# Reshaping a nanobody against a DUF6455 family protein

The surface covered by this nanobody had two parts: a pair of helical segments joined by a short turn, and a glycine-containing loop from much further along the chain. They belonged to a DUF6455 family protein from Phyllobacteriaceae.

Target sequence: MGNLADRIGAKARNMSEMFEQCGVAPTALAMDRLGFTLAAAARSCMLCPAEKECRLWLDLQGSAGRADPPSFCPNAGRIHRARELAL

Starting nanobody (VHH, 126 residues): QVQLVESGGGLVQAGDSLRLSCAASGRTFSLAVTAWFRQAPGKEREFVAAIKGLSGKTYYADSVRGRFTISKDNAKNTVNLRMNSLKSEDTAIYYCAAVSYGGYYDAEDPNSYSYWGQGTQVTVSS

This is the structural model for those sequences.
Amino acid sequence: MGNLADRIGAKARNMSEMFEQCGVAPTALAMDRLGFTLAAAARSCMLCPAEKECRLWLDLQGSAGRADPPSFCPNAGRIHRARELAL
Amino acid sequence: QVQLVESGGGLVQAGDSLRLSCAASGRTFSLAVTAWFRQAPGKEREFVAAIKGLSGKTYYADSVRGRFTISKDNAKNTVNLRMNSLKSEDTAIYYCAAVSYGGYYDAEDPNSYSYWGQGTQVTVSS
């Protein structure tokens, strides 16, 4: 039964790293739409079937930041919106 | 805004170790990457090491990989560079630099960085 808690933790870490790699400040996401955006992003990652692809993509990123999110990521739209709003 | 202050530089002998610190103040939660660069007399400023603010992922120049370690101490709000097995070629002014979220950056490119410290001199005698 500890596997569920471990999987939740891993998905939360992957979500945070994805936003970081794509140039979204953690505070910008947490404050957007009174926290609804963060909640929706977390639920999308929990339901996401592409966890292995996500981890591989994150591990292969080089030194450049503000990458475009990969097409498999359910949060791609939220990432693009967050980057536009910071402007 | 963010202010960066380096410390820990000095004169050491080849083979020695030295630890540099970069103390950050201000809106430090907004920093995406903090890095060390160095500049020897007559040369261009070169990348040494970088660390990401959230994940802690690190990057090193080939010339220092295996000898230098970048790390961060969130309690003290510092980014540190432990330099082992120093060589005369490591003699330079070492600069701490940082960049905020929002824009494109390459952690190894000095032109990506908006905030810079004053520099601290490291001299390695043979």

Numbering is sequential along each chain and follows no antibody scheme. Every structure and binding outcome here was computed, and none was measured.

At the start, the binder's CDR2 lay against target Ser16, Glu17, Glu20 and Gln21 and reached across to Gln61, Gly62 and Ser63. CDR3 covered the target from Gly23 to Pro26 and from Ser63 to Arg66, while Phe29 of CDR1 rested on target Thr27. Each step made one replacement in the best design so far, called the reference.

## 1. D106Y

For D106Y, the predicted outcome was a loss of affinity. Asp106 in CDR3 had hydrogen-bonded to target Ser63, whereas tyrosine only grazed Gly65, and binder Tyr101 lost its packing against target Gly23. A short carboxylate probably suited the serine better than a bulky ring did. Asp106 stayed.

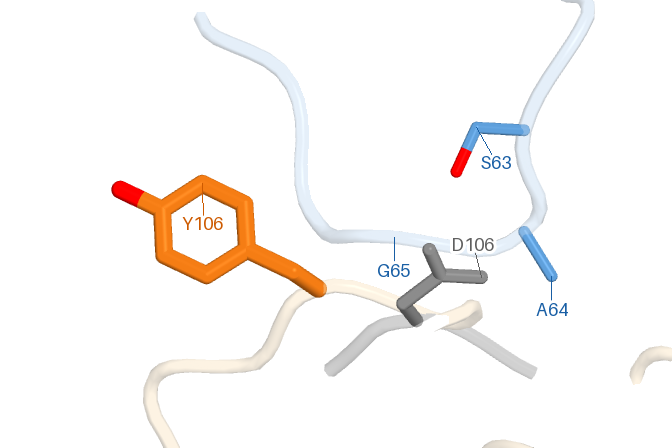
D106Y beside target Ser63, Ala64 and Gly65, with the old side chain gray, the new one orange and the target's residues blue. Dashes in these pictures mark polar contacts in a single prediction; a bond that most other predictions lack is treated as absent in the text.

## 2. Y105H

Within the binder, Y105H left predicted affinity about the same. Tyr105 in CDR3 had lain against target Gly65 and shared a backbone hydrogen bond with it. Histidine moved both contacts to Arg66 and added another hydrogen bond there, but binder Lys52 lost its bond to target Gln21. Gains and losses may have cancelled, and the reference stood.

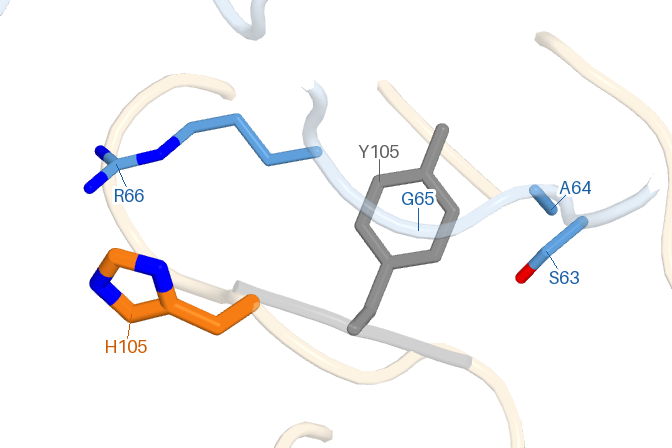
Y105H beside the target loop from Ser63 to Arg66.

## 3. S55G

S55G came out as affinity-reducing in the prediction. Ser55 in CDR2 had touched target Glu17 and hydrogen-bonded to Glu20 through both backbone and side chain. The glycine variant could not be placed reliably, so its contacts are unknown, though losing the hydroxyl and loosening the loop were plausible costs. Serine was retained.

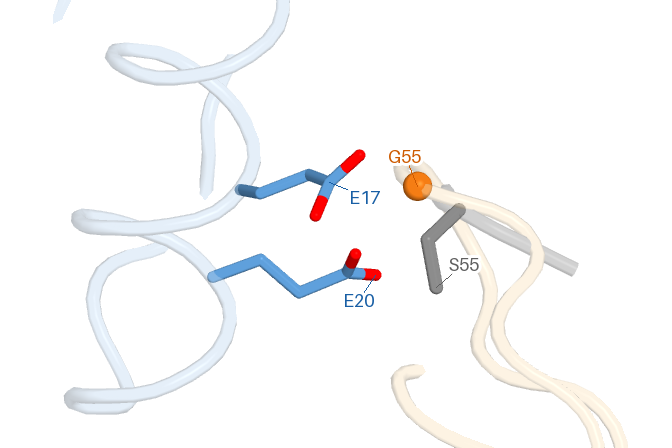
S55G with target Glu17 and Glu20.

## 4. Y104D

Compared with the reference, Y104D was predicted to preserve affinity. This CDR3 residue exchanged packing on target Ala64 for packing on Arg66, and binder Ser55 slipped off target Glu17. Placing an acid beside the arginine brought no evident benefit, and the replacement was not kept.

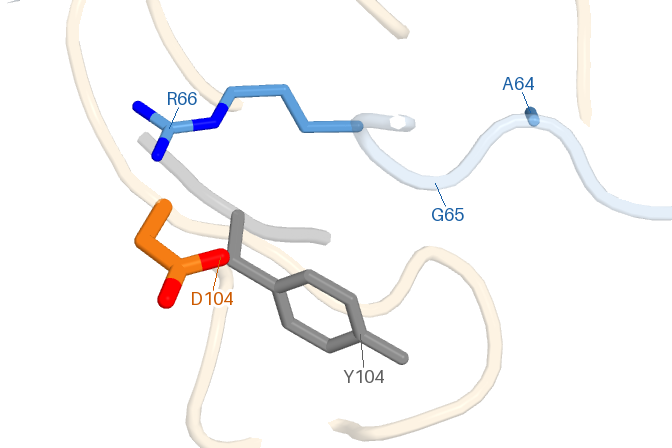
Y104D with target Ala64, Gly65 and Arg66.

## 5. Y105Q

With Y105Q in the binder, modelled affinity held. Like histidine, glutamine shifted the backbone hydrogen bond from target Gly65 to Arg66 and made a further bond to that arginine. This may have compensated for the ring's lost packing on Gly65. The reference was unchanged.

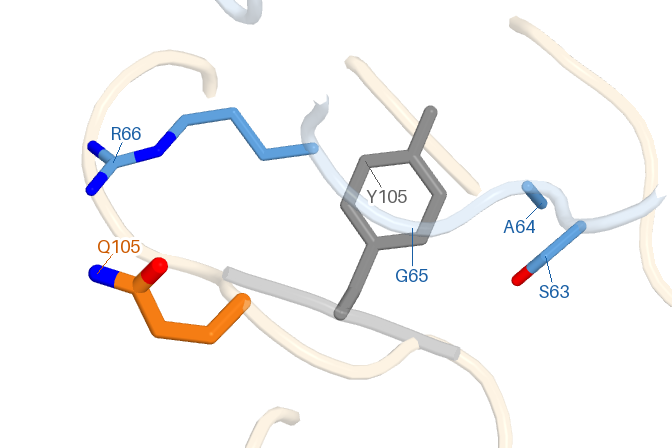
Y105Q alongside target Ser63, Ala64, Gly65 and Arg66.

## 6. L54F

A binder carrying L54F was expected to bind more tightly. Leu54 in CDR2 had packed against target Ser16 and Glu20. Phenylalanine kept those contacts and the backbone hydrogen bond to Glu20, and also reached Glu17 and Pro26. The broader ring apparently spanned the two helical segments better than leucine could. This design became the reference.

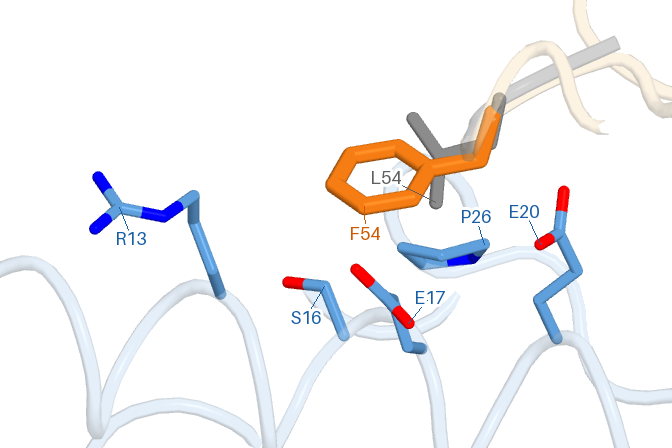
L54F among target Arg13, Ser16, Glu17, Glu20 and Pro26.

## 7. S100R

For S100R, the predicted outcome was a gain of affinity. Neither serine nor arginine at this CDR3 position made a persistent contact with the target, and neighbouring Tyr101 lost a hydrogen bond it had made to target Glu20 in the reference. The contacts did not explain the gain. Arg100 was carried forward with Phe54.

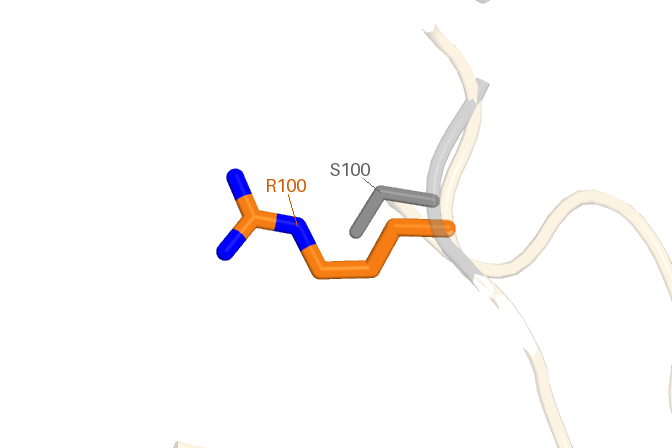
S100R, with no target residue near enough to be drawn.

## 8. G53H

The G53H replacement sharply decreased predicted affinity. Both residues at this CDR2 position only brushed target Glu20, but CDR3 suffered: Tyr101 lost its packing on target Glu20 and Gly23, and Gly102 lost its backbone hydrogen bond to Gly23. Glycine probably left room for the two binder loops to settle together, and it was retained.

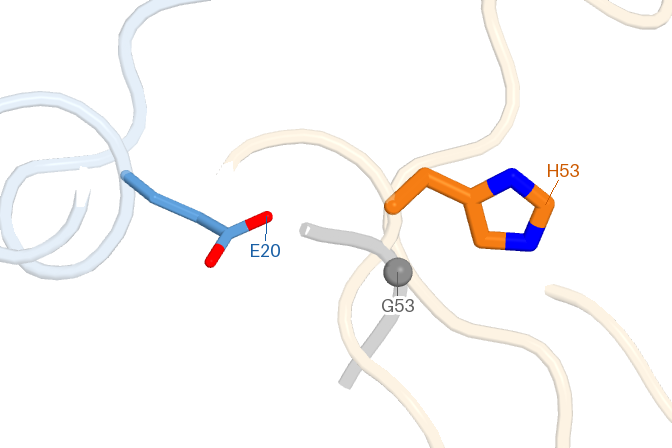
G53H near target Glu20.

## 9. Y101W

Y101W was computed to be affinity-reducing. Tryptophan covered the same target residues as the CDR3 tyrosine, namely Glu20, Gly23, Val24, Ala25 and Pro26. However, binder Gly102 lost its backbone bond to Gly23, suggesting that the larger ring disturbed the adjacent main chain without reaching anything new. Tyr101 stayed.

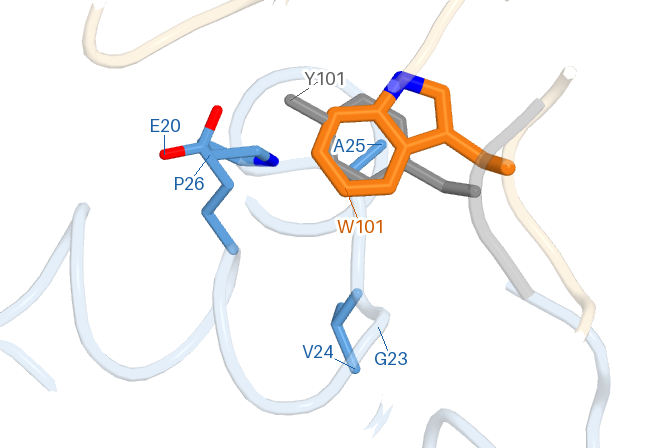
Y101W with target Glu20 and the stretch from Gly23 to Pro26.

## 10. S55V

Relative to the reference, S55V was predicted to reduce affinity greatly. Valine kept the contact with target Glu17 and the backbone bond to Glu20, but could not replace serine's side-chain hydrogen bond. A branched, nonpolar group beside that carboxylate was probably costly, even though binder Tyr101 regained its bond to Glu20. The replacement was dropped.

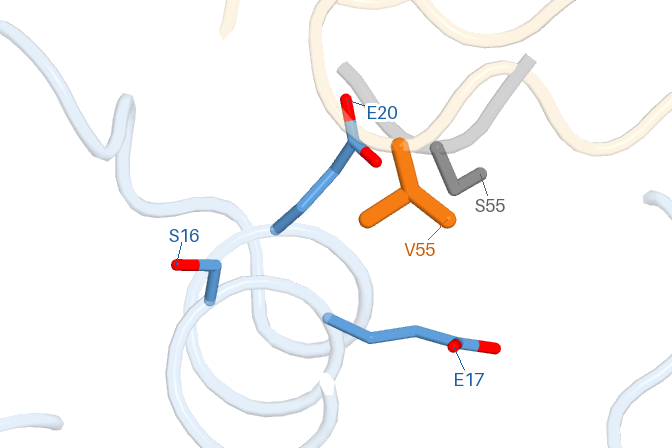
S55V beside target Ser16, Glu17 and Glu20.

## 11. Y104H

When Y104H went into the binder, predicted affinity held steady. Histidine leaned on target Arg66 in place of Ala64, just as aspartate had. The position seemed to accept quite different side chains, and the reference kept its tyrosine.

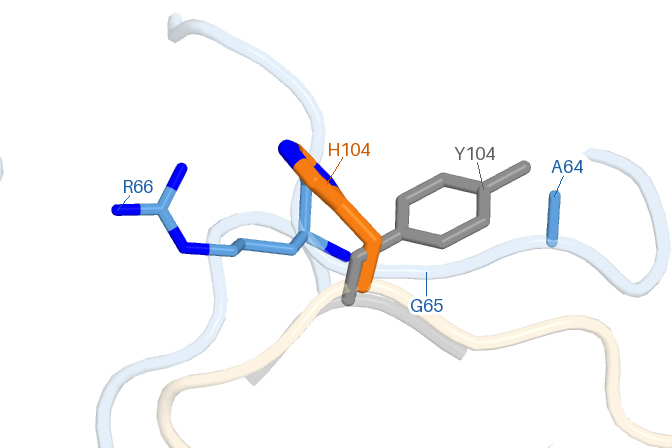
Y104H near target Ala64, Gly65 and Arg66.

## 12. E108Y

A binder bearing E108Y was expected to bind about as well as the reference. Glutamate and tyrosine at this CDR3 position both rested against target Ser63, so the contact apparently did not depend on a negative charge. Glu108 remained.

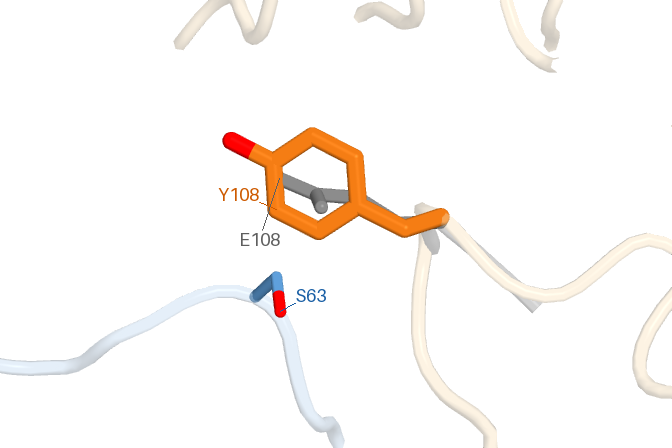
E108Y next to target Ser63.

## 13. Y105N

For Y105N, the prediction was a loss of affinity. Asparagine preserved the backbone hydrogen bond with target Gly65 but gave up the packing there. Unlike histidine and glutamine, it gained no bond to Arg66 in return, perhaps because its reach was shorter. Tyr105 was retained.

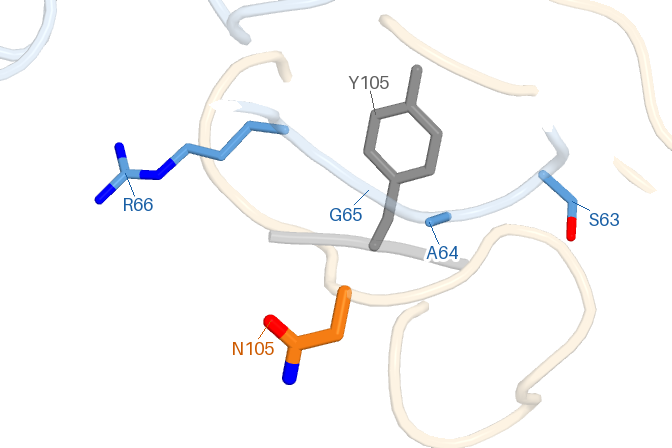
Y105N with the target loop from Ser63 to Arg66.

## 14. S55H

In CDR2, the S55H replacement decreased modelled affinity. Histidine packed against target Ser16, Glu17 and Glu20 and hydrogen-bonded to Ser16 and the Glu17 backbone, while binder Tyr101 gained a bond to Glu20. Yet of serine's bonds to Glu20 only the backbone one survived, and binder Phe54 lost its contact with Ser16. Those losses seem to have outweighed the additions, so serine stayed.

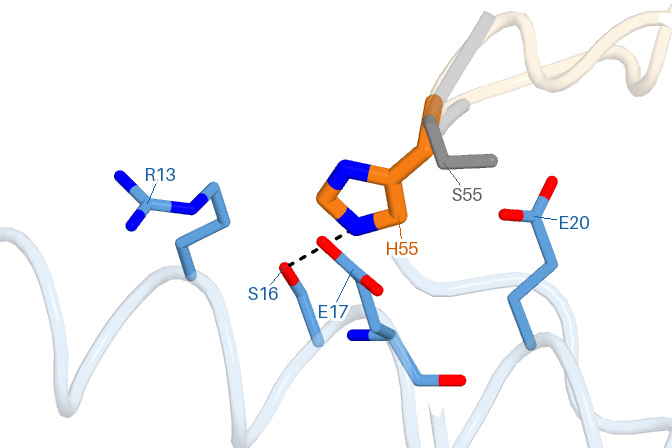
S55H among target Arg13, Ser16, Glu17 and Glu20.

## 15. Y104F

Y104F was affinity-neutral in the prediction. Phenylalanine also moved from target Ala64 to Arg66, and binder Tyr101 picked up a hydrogen bond to target Glu20. The hydroxyl of Tyr104 appeared dispensable, but removing it gave no advantage and the reference stood.

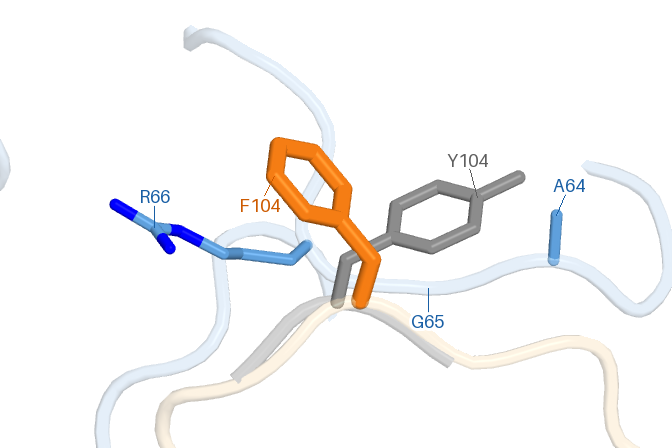
Y104F beside target Ala64, Gly65 and Arg66.

## 16. K52R

Against the reference, K52R was predicted to weaken binding severely. Lys52 in CDR2 had packed on target Glu20 and hydrogen-bonded to Gln21. Arginine kept both contacts, added packing on Gln21 and Ala64, and bonded to the backbone of Ser63, Ala64 and Gly65. Meanwhile binder Tyr59 lost its bond to target Gly62, and binder Glu108 came away from Ser63. The larger guanidinium group may have upset the fit around this loop. Lysine was kept.

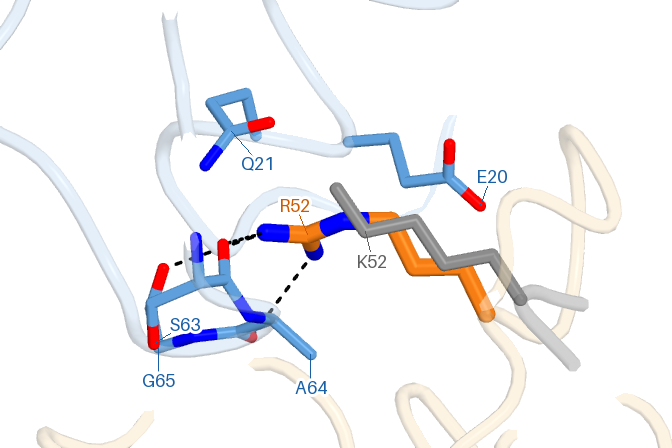
K52R with target Glu20, Gln21, Ser63, Ala64 and Gly65.

## 17. G103Y

With G103Y in the binder, predicted affinity rose. Like the glycine before it, this CDR3 tyrosine only skimmed target Arg66, but binder Tyr105 gained packing against target Ala64. The benefit may therefore have been indirect, with a less flexible residue steadying CDR3. Tyr103 joined Phe54 and Arg100 in the reference.

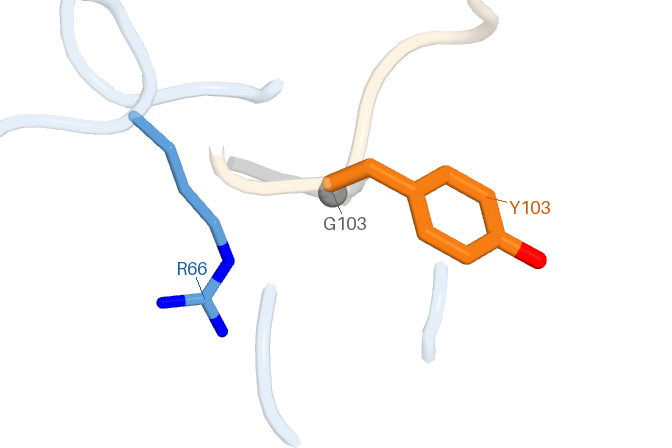
G103Y near target Arg66.

## 18. K57R

A binder carrying K57R was expected to keep much the same affinity. Lys57 in CDR2 had hydrogen-bonded to the backbone of target Gln61, and arginine additionally reached the backbone of Leu58 and Asp59. These extra bonds may simply have replaced bonds to water. The replacement was not adopted.

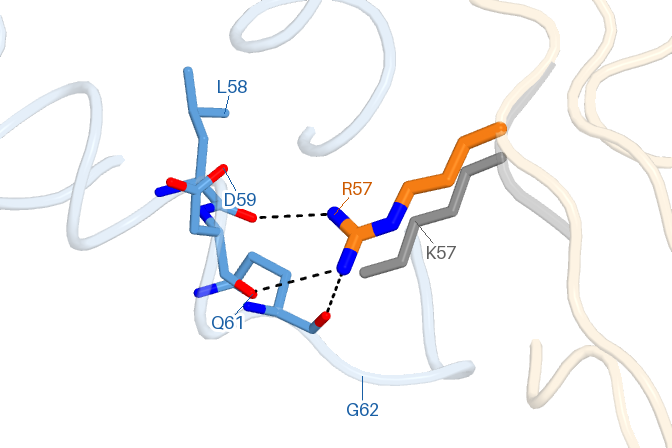
K57R beside target Leu58, Asp59, Gln61 and Gly62.

## 19. K52R

For K52R, now made alongside Tyr103, the predicted outcome was a large loss of affinity. Arginine retained lysine's contacts with target Glu20 and Gln21 and added a bond to the Ala64 backbone. Binder Glu108 again lost its packing on target Ser63, consistent with a poor fit for arginine in either background. The reference kept Lys52.

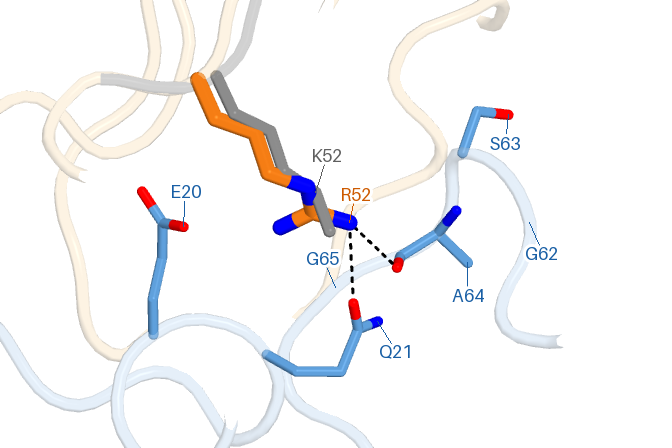
K52R with target Glu20, Gln21 and the loop from Gly62 to Gly65.

## The final design and what the target wants

The best design was the one from step 17, combining L54F, S100R and G103Y. It was predicted to bind far better than the starting nanobody, and its interface was modelled with confidence.

Final sequence: QVQLVESGGGLVQAGDSLRLSCAASGRTFSLAVTAWFRQAPGKEREFVAAIKGFSGKTYYADSVRGRFTISKDNAKNTVNLRMNSLKSEDTAIYYCAAVRYGYYYDAEDPNSYSYWGQGTQVTVSS

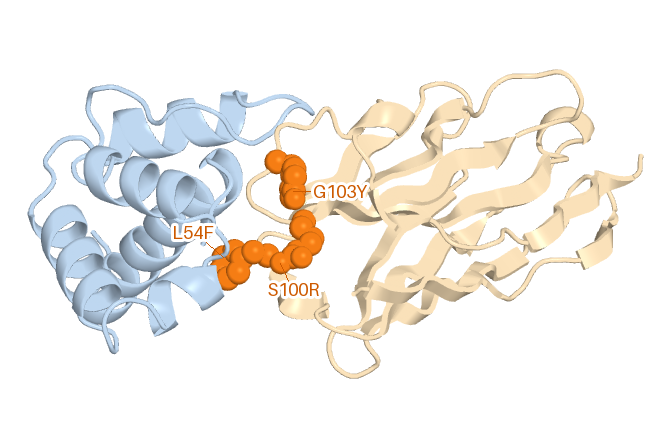
The whole final complex, with the target pale blue, the binder pale orange and the side chains changed by L54F, S100R and G103Y as orange spheres.

On the helical side, the predictions favored a close fit around target Glu20. That meant lysine at binder position 52 reaching target Gln21, glycine at 53, phenylalanine at 54 extending to target Pro26, and a small hydrogen-bonding serine at 55. Binder Tyr101 covered the adjoining turn, with Gly102 bonded backbone to backbone with target Gly23.

Along the target loop from Gln61 to Arg66, the favored design relied largely on hydrogen bonds, from the side chains of binder Lys57, Tyr59 and Asp106 and the backbones of Gly102, Tyr105 and Ala107. Position 105 seemed to need either packing or a compensating bond to target Arg66, whereas 57, 104 and 108 tolerated the replacements tried. Arginine at 100 and tyrosine at 103 were favored despite little or no direct contact.

The predictions argued most strongly against arginine at 52, histidine at 53 and valine at 55, and also against glycine or histidine at 55, tryptophan at 101, asparagine at 105 and tyrosine at 106. Extra contacts alone did not ensure higher predicted affinity, particularly when they came at the expense of existing ones with target Glu20 or Ser63.